The starting design is a nanobody modelled against a DUF5655 domain-containing protein from Sphaerochaeta.

Target sequence: MEADDFFSGYPQAKNLFEEIMYKISYLGAIRLEISKSQISLIGQSTFAYFWIPSRYLKGKSVAPLVLSIPLSYHDETVPWKEVTKIQEHWFMHHLEIWEKTSFTNSVLSVLATAFTGGKPIEK

Starting nanobody: QVQLQESGGGLVQAGGSLRLSCAVSGIDSFILAMYWYRQAPGKQRELVAIISGGGRTEYADSAKGRFTISRDNTKNTVYLQMDNLKPEDTAVYYCNAETMDGSYWGQGTQVTVSS

The two are predicted to dock like this:
């Protein structure tokens, strides 16, 4: 599945995704894995996920896009919607992306950190 | 109200197989990923397997090659197929659903592998 197919019918989400991909292009090679439900960003391992809430939450006022970032620590520099401890040294951070101004310097810094230290399952 | 219900645990001989199920209900938000954890007596809870909302799977080293996580989105159910079971797999197995509003745990199902 290509990104154009994933964002079909969701042009606002597409515009936001393209903006953040532009802003983080300096990090290096990023592979995309695109499914019906989400886009995974892969450096050495998966470091971020994007998904479209309105595809699943009909009749509700929801953000156009959600960014989810695994880190080895609980970040407190971004006003995350939710932070969940998956395991010791593995925290999933969820950010609602309402507009391009949501991509603050703190968010970009966290993405850079996740890109260098993304966390697969390990002991 | 969100509920996760595990089933399929039990007693099995070493080398045998079990299939665990986790039925999810009451969630009105997107499930980013589903997880299986286990906790053996006197040990810390450990992650066993992940399946993302897109179907990407990952496994702990102890599970690779023997366990398979899968899901059926039409039933909102996640499975853990466990093959070639060993006594060290004896534990309570828990499922967990990750959403943007938090994560949710099941009550657990006991798996006991006899030698």
């Amino acid at each position: 599945m290509e990104a154009d197919d994933f964002f079909s019918g969701y042009p606002q989400a597409k515009n936001l995704f393209e903006e953040i991909m532009y802003k983080i292009s300096y990090l290096g090679a990023i592979r995309l894995e695109i499914s019906k439900s989400q886009i995974s960003l892969i450096g050495q391992s998966t470091f971020a996920y994007f998904w479209i809430p309105s595809r699943y939450l009909k009749g509700k006022s929801v953000a156009p896009l959600v960014l989810s970032i695994p880190l080895s620590y609980h970040d407190e520099t971004v006003p995350w919607k939710e932070v969940t401890k998956i395991q010791e040294h593995w925290f999933m951070h969820h950010l609602e992306i309402w507009e391009k101004t949501s991509f603050t310097n703190s968010v970009l810094s966290v993405l850079a950190t996740a890109f260098t230290g993304g966390k697969p399952i390990e002991k | 109200q969100v509920q996760l219900q595990e089933s399929g645990g039990g007693l099995v001989q070493a080398g045998g197989s079990l299939r665990l199920s986790c039925a999810v209900s009451g969630i009105d938000s997107f499930i980013l990923a589903m997880y299986w954890y286990r906790q053996a007596p006197g040990k810390q809870r450990e992650l066993v397997a992940i399946i993302s909302g897109g179907g990407r799977t990952e496994y702990a080293d102890s599970a690779k090659g023997r366990f398979t996580i899968s899901r059926d989105n039409t039933k909102n159910t996640v499975y853990l197929q466990m093959d070639n079971l060993k006594p060290e797999d004896t534990a309570v197995y828990y499922c967990n659903a990750e959403t943007m509003d938090g994560s949710y745990w099941g009550q657990g199902t006991q798996v006991t592998v006899s030698s």

Residues are numbered sequentially along each chain, not by an antibody scheme. All structures and binding effects here are computed, not measured.

The nanobody sits mainly against the target's strands. In CDR1, Phe30 lies on target Ser37, Trp51 and Tyr56, Leu32 on Tyr49 and Met92, and Tyr35 on Ile86. Framework Tyr37 hydrogen-bonds to the backbone of target Ile86. Framework Leu47 and CDR2 Ile50 cover target Trp90 and Ile121, while CDR3 reaches the target's His94 through Glu98 and Met100. Each mutant is made from, and compared with, the best design so far, called the incumbent. Mutations always refer to the binder.

What follows from Phe30Leu + Gly53Pro? Phe30 rests on target Ser37, Trp51 and Tyr56, and Gly53 in CDR2 grazes Ser37 and Gln38.

Prediction: Predicted binding is reduced, and the starting design stays. The mutant cannot be placed reliably on the target. Leucine may cover the aromatic patch less well, or proline may strain CDR2.

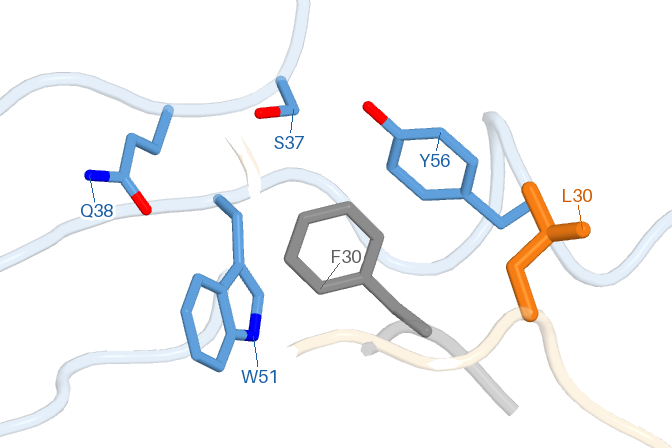
Phe30Leu beside target Ser37, Gln38, Trp51 and Tyr56, with the old side chain gray, the new one orange and target residues blue. Throughout, dashed lines are the polar contacts of just the one model drawn; the text counts only contacts that most of the models share.

How does Gly102Ser fare? This CDR3 glycine only brushes target Glu82 and Thr84.

Prediction: The mutation reduces predicted binding and is dropped. No dependable pose emerges. Such faint contacts explain little, though the loop may need glycine's backbone freedom.

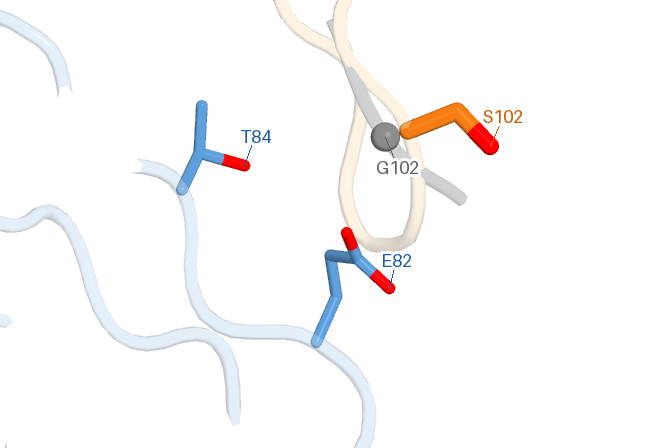
Gly102Ser laid onto the incumbent's pose, near target Glu82 and Thr84.

What does Ala33Trp do? Ala33, in CDR1, has no consistent contact with the target.

Prediction: Predicted binding is improved, and this mutant becomes the incumbent. Trp33 packs against target Tyr49, Trp51 and Met92. The pose shifts, and binder Leu47 loses touch with target Ile121. The broad indole ring probably fills aromatic and nonpolar space that alanine cannot reach.

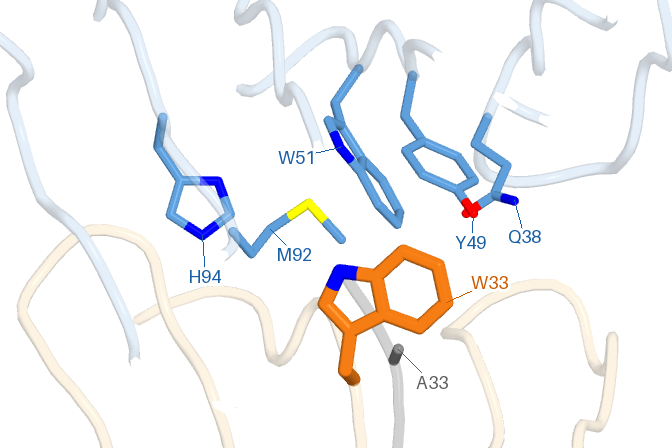
Ala33Trp among target Gln38, Tyr49, Trp51, Met92 and His94.

What happens with Gly53Tyr + Gly102Ser? Gly53 now skims target Ser37 and Trp51, and Gly102 skims Glu82.

Prediction: Predicted binding is greatly reduced, with no trustworthy pose, so the incumbent stands. Ser102 was already unfavorable alone in the starting design. Tyrosine may add crowding, but its share is unknown.

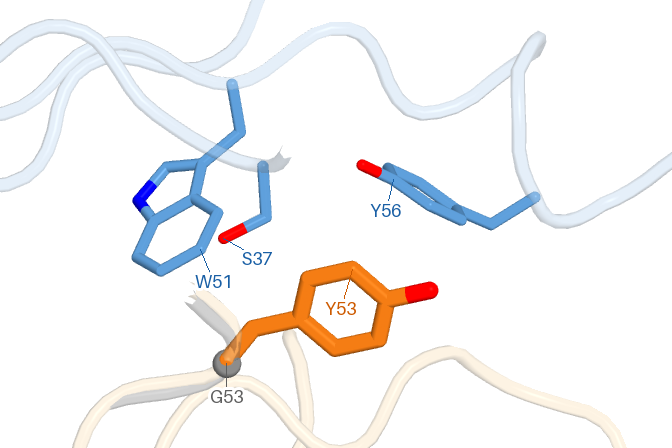
Gly53Tyr laid onto the incumbent's pose, near target Ser37, Trp51 and Tyr56.

How does CDR1 respond to Asp28Phe + Phe30Pro? Asp28 makes a salt bridge and a backbone hydrogen bond with target Lys60, while Phe30 lies on Trp51 and Tyr56.

Prediction: The pair sharply reduces predicted binding and is discarded. Its placement is uncertain. Phenylalanine cannot pair with lysine's charge, and proline removes an aromatic ring while restricting the backbone, so either could be responsible.

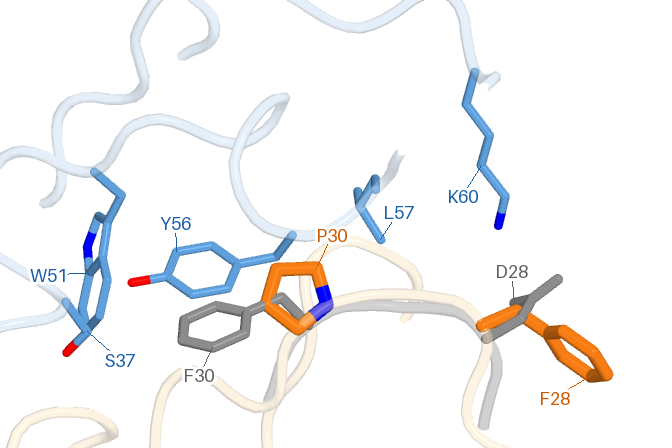
Asp28Phe + Phe30Pro laid onto the incumbent's pose, with target Ser37, Trp51, Tyr56, Leu57 and Lys60.

What is the effect of Tyr35Leu? Tyr35, in CDR1, leans on target Ile86.

Prediction: Predicted binding is reduced, and tyrosine stays. Leu35 still touches Ile86, so the contacts alone do not explain the loss. A flat ring may fit here better than a branched chain.

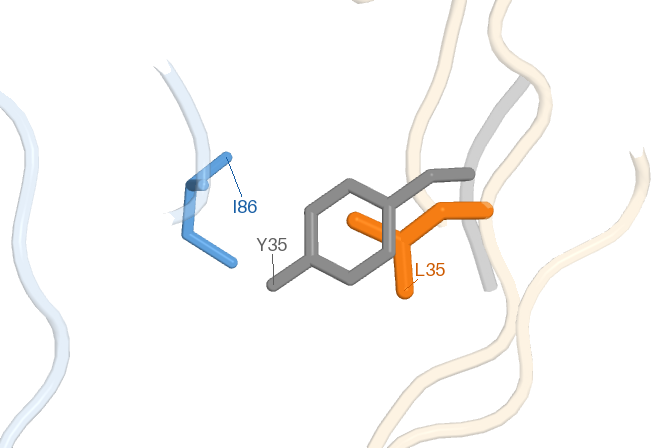
Tyr35Leu next to target Ile86.

What comes of Leu32Phe + Gly53Ser? In the shifted pose, Leu32 sits against target Trp51 and His94, and Gly53 lightly touches Ser37 and Trp51.

Prediction: The incumbent holds, as predicted binding is strongly reduced. The mutant finds no convincing position. A rigid ring may be awkward at binder position 32, or position 53 may lack room for a side chain.

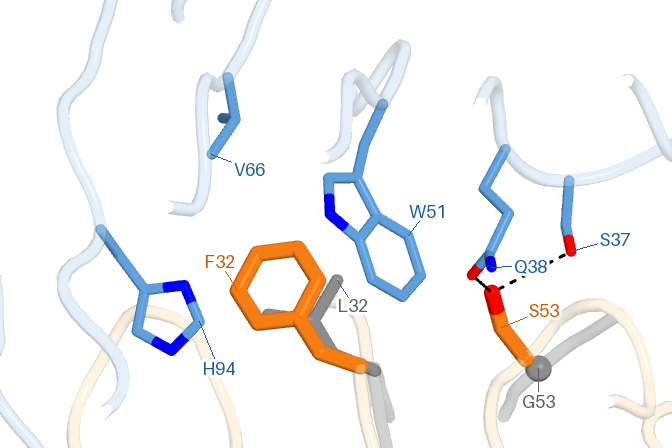
Leu32Phe + Gly53Ser with target Ser37, Gln38, Trp51, Val66 and His94.

How about Phe30Trp + Gly102Arg? Phe30 covers target Trp51 and Tyr56, whereas Gly102 hardly meets Glu82.

Prediction: Predicted binding is much reduced, and neither mutation is kept. There is no reliable pose to inspect. Both mutations add bulk, which may disturb their loops, but their effects cannot be separated.

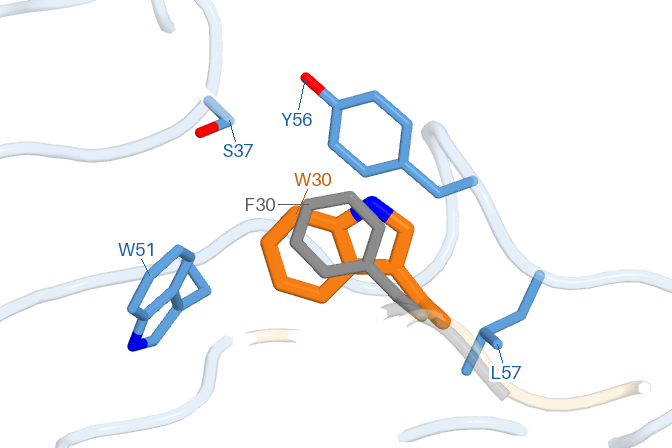
Phe30Trp near target Ser37, Trp51, Tyr56 and Leu57.

Where does Arg56Lys + Met100Leu lead? Arg56, in CDR2, packs and forms a salt bridge with target Glu33 and hydrogen-bonds to Ser40. Met100, in CDR3, contacts target Val66, Lys81 and His94.

Prediction: Together they improve predicted binding, and both join Trp33 in the new incumbent. Lys56 keeps the salt bridge but loses the bond to Ser40. Leu100 lies against target Trp51, Val66 and His94. Preserving the charge while fitting a less flexible hydrophobic side chain may help, though neither mutation is tested alone.

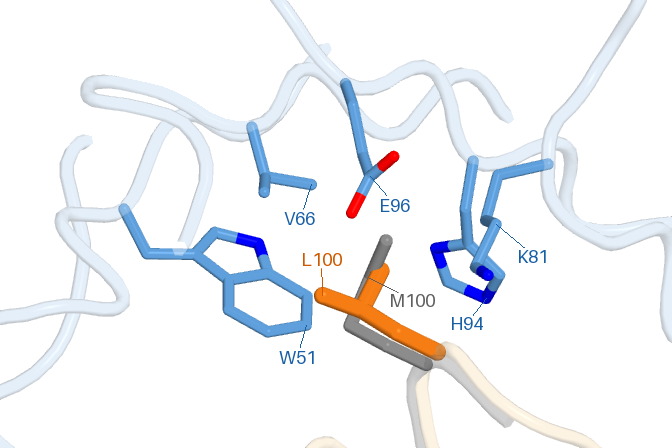
Met100Leu among target Trp51, Val66, Lys81, His94 and Glu96.

What does Glu98Tyr bring? Glu98, in CDR3, hydrogen-bonds to target Thr84 and His94 and also packs against Thr84.

Prediction: A large reduction in predicted binding leaves glutamate in place. The mutant has no well-defined pose. A bulky phenol probably cannot reproduce the way the carboxylate links two polar partners.

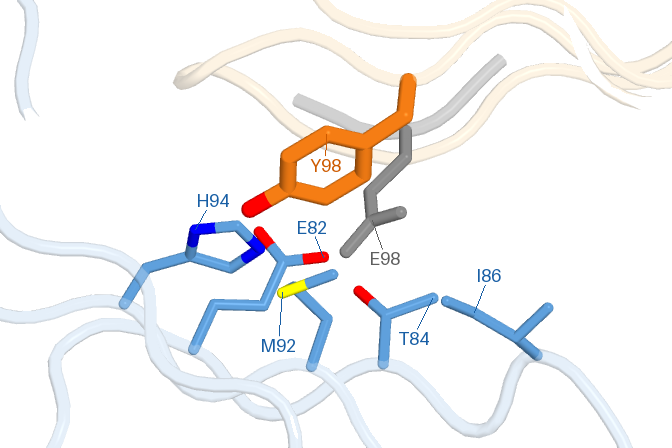
Glu98Tyr with target Glu82, Thr84, Ile86, Met92 and His94.

What results from Trp33Ala + Gly102Ala? Trp33 presses on target Tyr49, Met92 and His94, and Gly102 grazes Glu82.

Prediction: Predicted binding is severely reduced, no credible pose remains, and the mutant is set aside. Losing the indole is a likely cause given the earlier gain, although Ala102 may contribute.

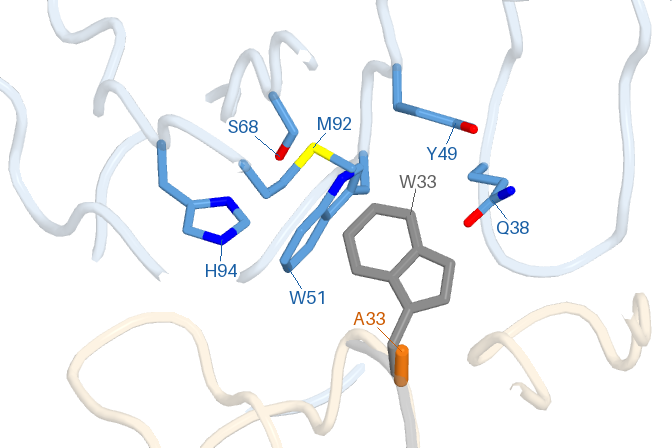
Trp33Ala laid onto the incumbent's pose, among target Gln38, Tyr49, Trp51, Ser68, Met92 and His94.

How does Trp33Leu + Ile50Leu compare? Trp33 contacts target Tyr49, Met92 and His94, while Ile50 in CDR2 rests on Trp90.

Prediction: This pair greatly reduces predicted binding and is not carried forward. Leu50 still meets target Trp90, but Leu33 reaches only Met92. Binder Leu47 gains contact with target Ile86, and the binder's Gly53 backbone gains hydrogen bonds to target Ser37 and Gln38. These apparently fail to offset the lost aromatic packing, though Leu50 may also carry a cost.

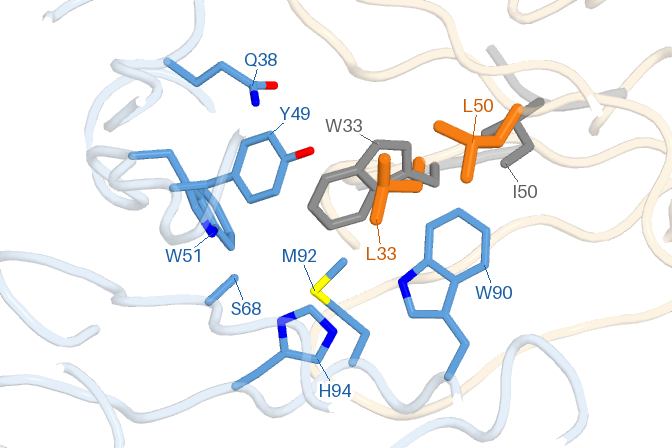
Trp33Leu + Ile50Leu with target Gln38, Tyr49, Trp51, Ser68, Trp90, Met92 and His94.

What follows from Gly54Asp + Gly102Arg? Gly54, in CDR2, hydrogen-bonds through its backbone to target Ser37, and Gly102 has only a glancing contact with Glu82.

Prediction: Predicted binding is heavily reduced, so both glycines stay. Asp54 packs and hydrogen-bonds with target Ser35, replacing the Ser37 bond. Arg102 scarcely touches target Glu82 despite their opposite charges, and binder Leu32 loses target His94. Replacing either glycine may reshape a loop and loosen packing elsewhere.

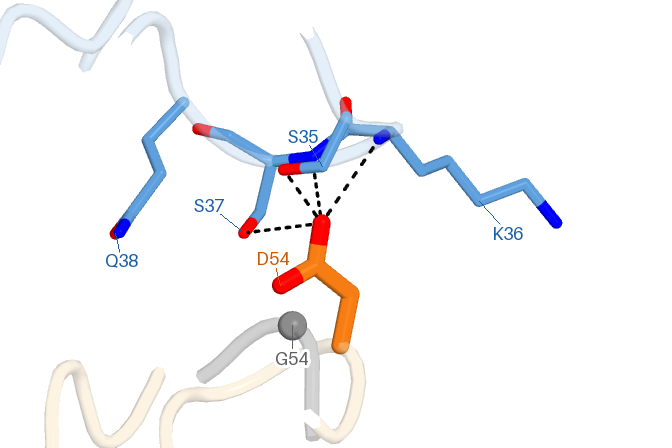
Gly54Asp beside target Ser35, Lys36, Ser37 and Gln38.

What happens with Tyr35Trp? Tyr35 still sits against target Ile86.

Prediction: Tyrosine is retained, because predicted binding is greatly reduced. Trp35 also touches Ile86, so the contacts again give no explanation. With leucine and tryptophan both unfavorable, the site seems to select for a particular size and shape.

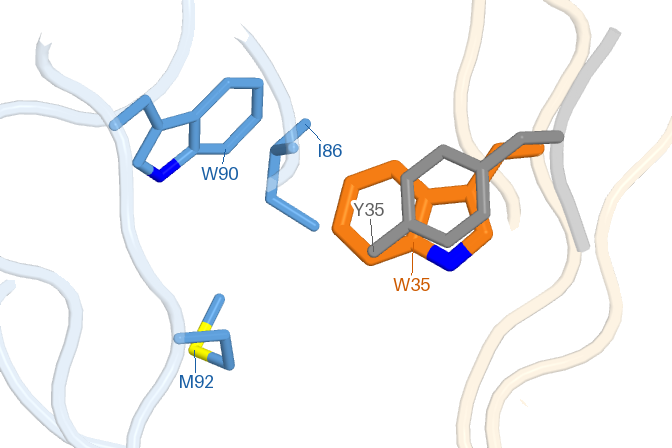
Tyr35Trp near target Ile86, Trp90 and Met92.

How does Asp28Trp + Ser52Ile fare? Asp28 has a backbone hydrogen bond to target Lys60, and Ser52 in CDR2 just brushes Gln38.

Prediction: The mutations sharply reduce predicted binding and are rejected. The pose is unresolved. Each puts a larger hydrophobic group beside a polar target residue, which may be a poor match at either site.

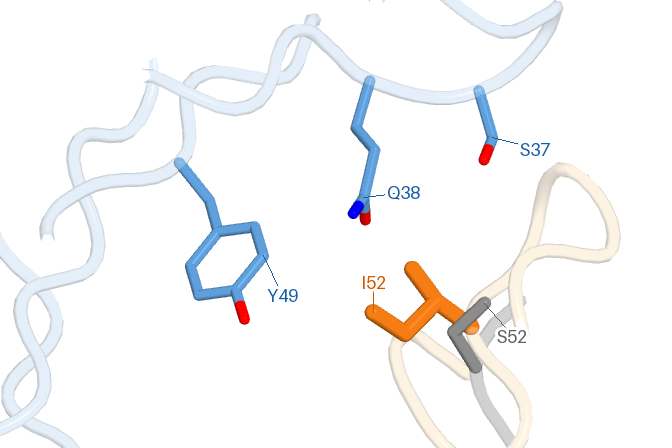
Ser52Ile near target Ser37, Gln38 and Tyr49.

What does Leu32Met + Glu58Asn do? Leu32 lies against target Trp51 and His94, while Glu58 in CDR2 now makes only faint contact with Trp90.

Prediction: Predicted binding is improved, making this the incumbent. Met32 keeps both of leucine's partners, Asn58 hydrogen-bonds to the backbone of target Ile121, and binder Phe30 gains contact with target Pro53. Methionine's flexibility may ease packing, and asparagine's amide can donate a hydrogen bond where a carboxylate cannot. The credit belongs to the pair.

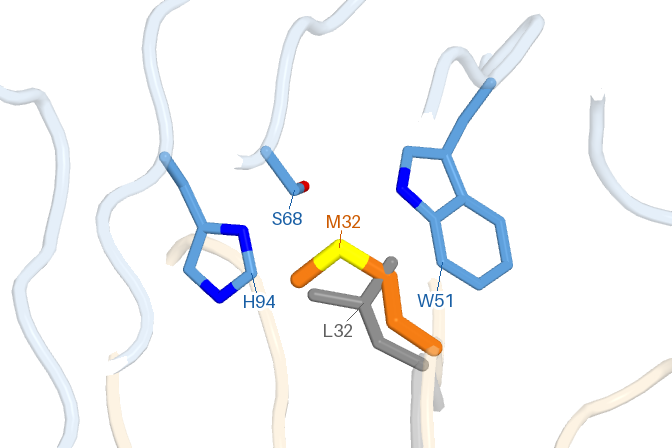
Leu32Met beside target Trp51, Ser68 and His94.

What is the effect of Trp33Asp + Gly53Arg? Trp33 now packs against target Tyr49, Trp51, Ser68, Met92, His94 and Ile121 and hydrogen-bonds to Glu122. Gly53 skims target Ser37.

Prediction: Predicted binding is drastically reduced, with no dependable pose, and the incumbent remains. Aspartate would put a negative charge in a largely nonpolar site near target Glu122, and arginine may crowd CDR2.

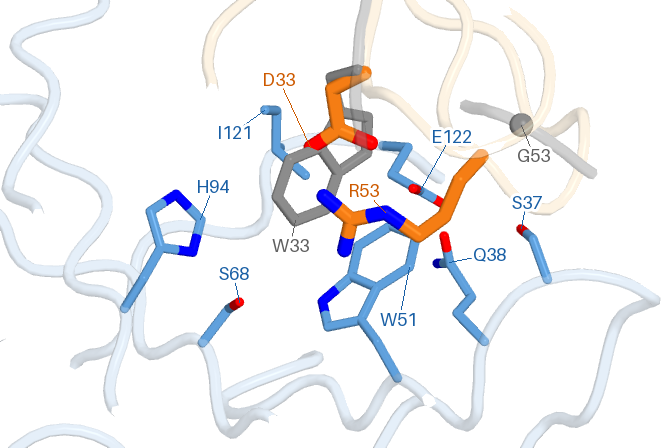
Trp33Asp + Gly53Arg laid onto the incumbent's pose, with target Ser37, Gln38, Trp51, Ser68, His94, Ile121 and Glu122.

What about Trp33Ala alone? Trp33 has the same partners, from target Tyr49 and Trp51 across to Ile121 and Glu122.

Prediction: This single mutation greatly reduces predicted binding, so tryptophan stays. The mutant cannot be positioned with confidence. Even with the other accepted mutations present, the interface appears to depend on the indole filling this site.

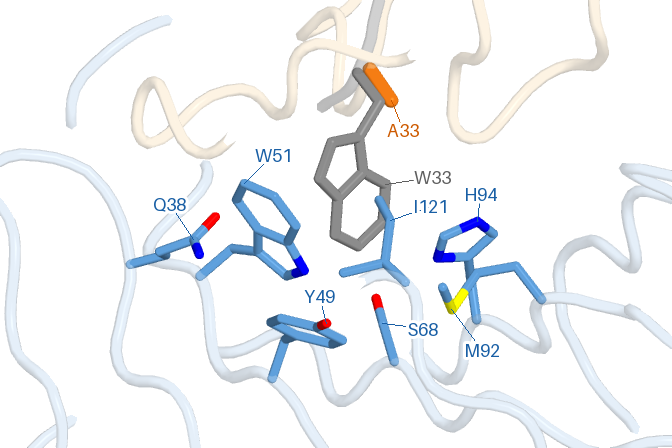
Trp33Ala among target Gln38, Tyr49, Trp51, Ser68, Met92, His94 and Ile121.

The best design overall carries Leu32Met + Ala33Trp + Arg56Lys + Glu58Asn + Met100Leu. Its predicted binding is greatly improved over the start, and its interface is modelled with confidence.

Final nanobody: QVQLQESGGGLVQAGGSLRLSCAVSGIDSFIMWMYWYRQAPGKQRELVAIISGGGKTNYADSAKGRFTISRDNTKNTVYLQMDNLKPEDTAVYYCNAETLDGSYWGQGTQVTVSS

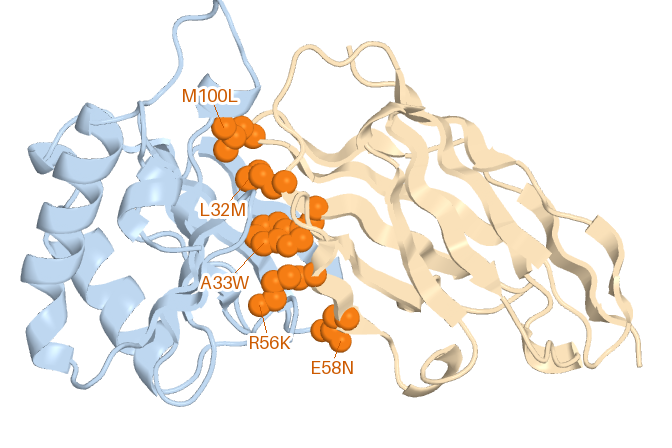
The final complex, with the target pale blue, the binder pale orange and side chains that differ from the start as orange spheres.

For this target, the predictions most clearly favor tryptophan at binder position 33, filling the site around target Tyr49, Trp51, Met92 and His94. Around it, the best design has aromatic Phe30 on target Trp51, Pro53, Tyr56 and Leu57, flexible Met32 on Trp51 and His94, and aliphatic Leu100 on Val66, Lys81 and His94. Tyrosine is preferred at binder position 35, against target Ile86, while binder Leu47 and Ile50 cover target Trp90.

The favored polar groups have definite partners. Binder Glu98 hydrogen-bonds to target Thr84 and His94, binder Lys56 pairs with target Glu33, and binder Asp101 with target Lys81. Binder Tyr37 and Asn58 bond to the target backbone at Ile86 and Ile121, while the backbones of binder Asp28 and Gly54 reach target Lys60 and Ser37. The gains involving binder positions 32, 56, 58 and 100 come only in pairs.

The predictions argue against shrinking the binder's Trp33, exchanging its Tyr35 for leucine or tryptophan, putting tyrosine in place of its Glu98, or serine in place of its Gly102. Every mutant altering binder Asp28, Phe30, Ser52, Gly53 or Gly54 also loses ground, although always with a second mutation present, so keeping these is prudent but less firmly supported.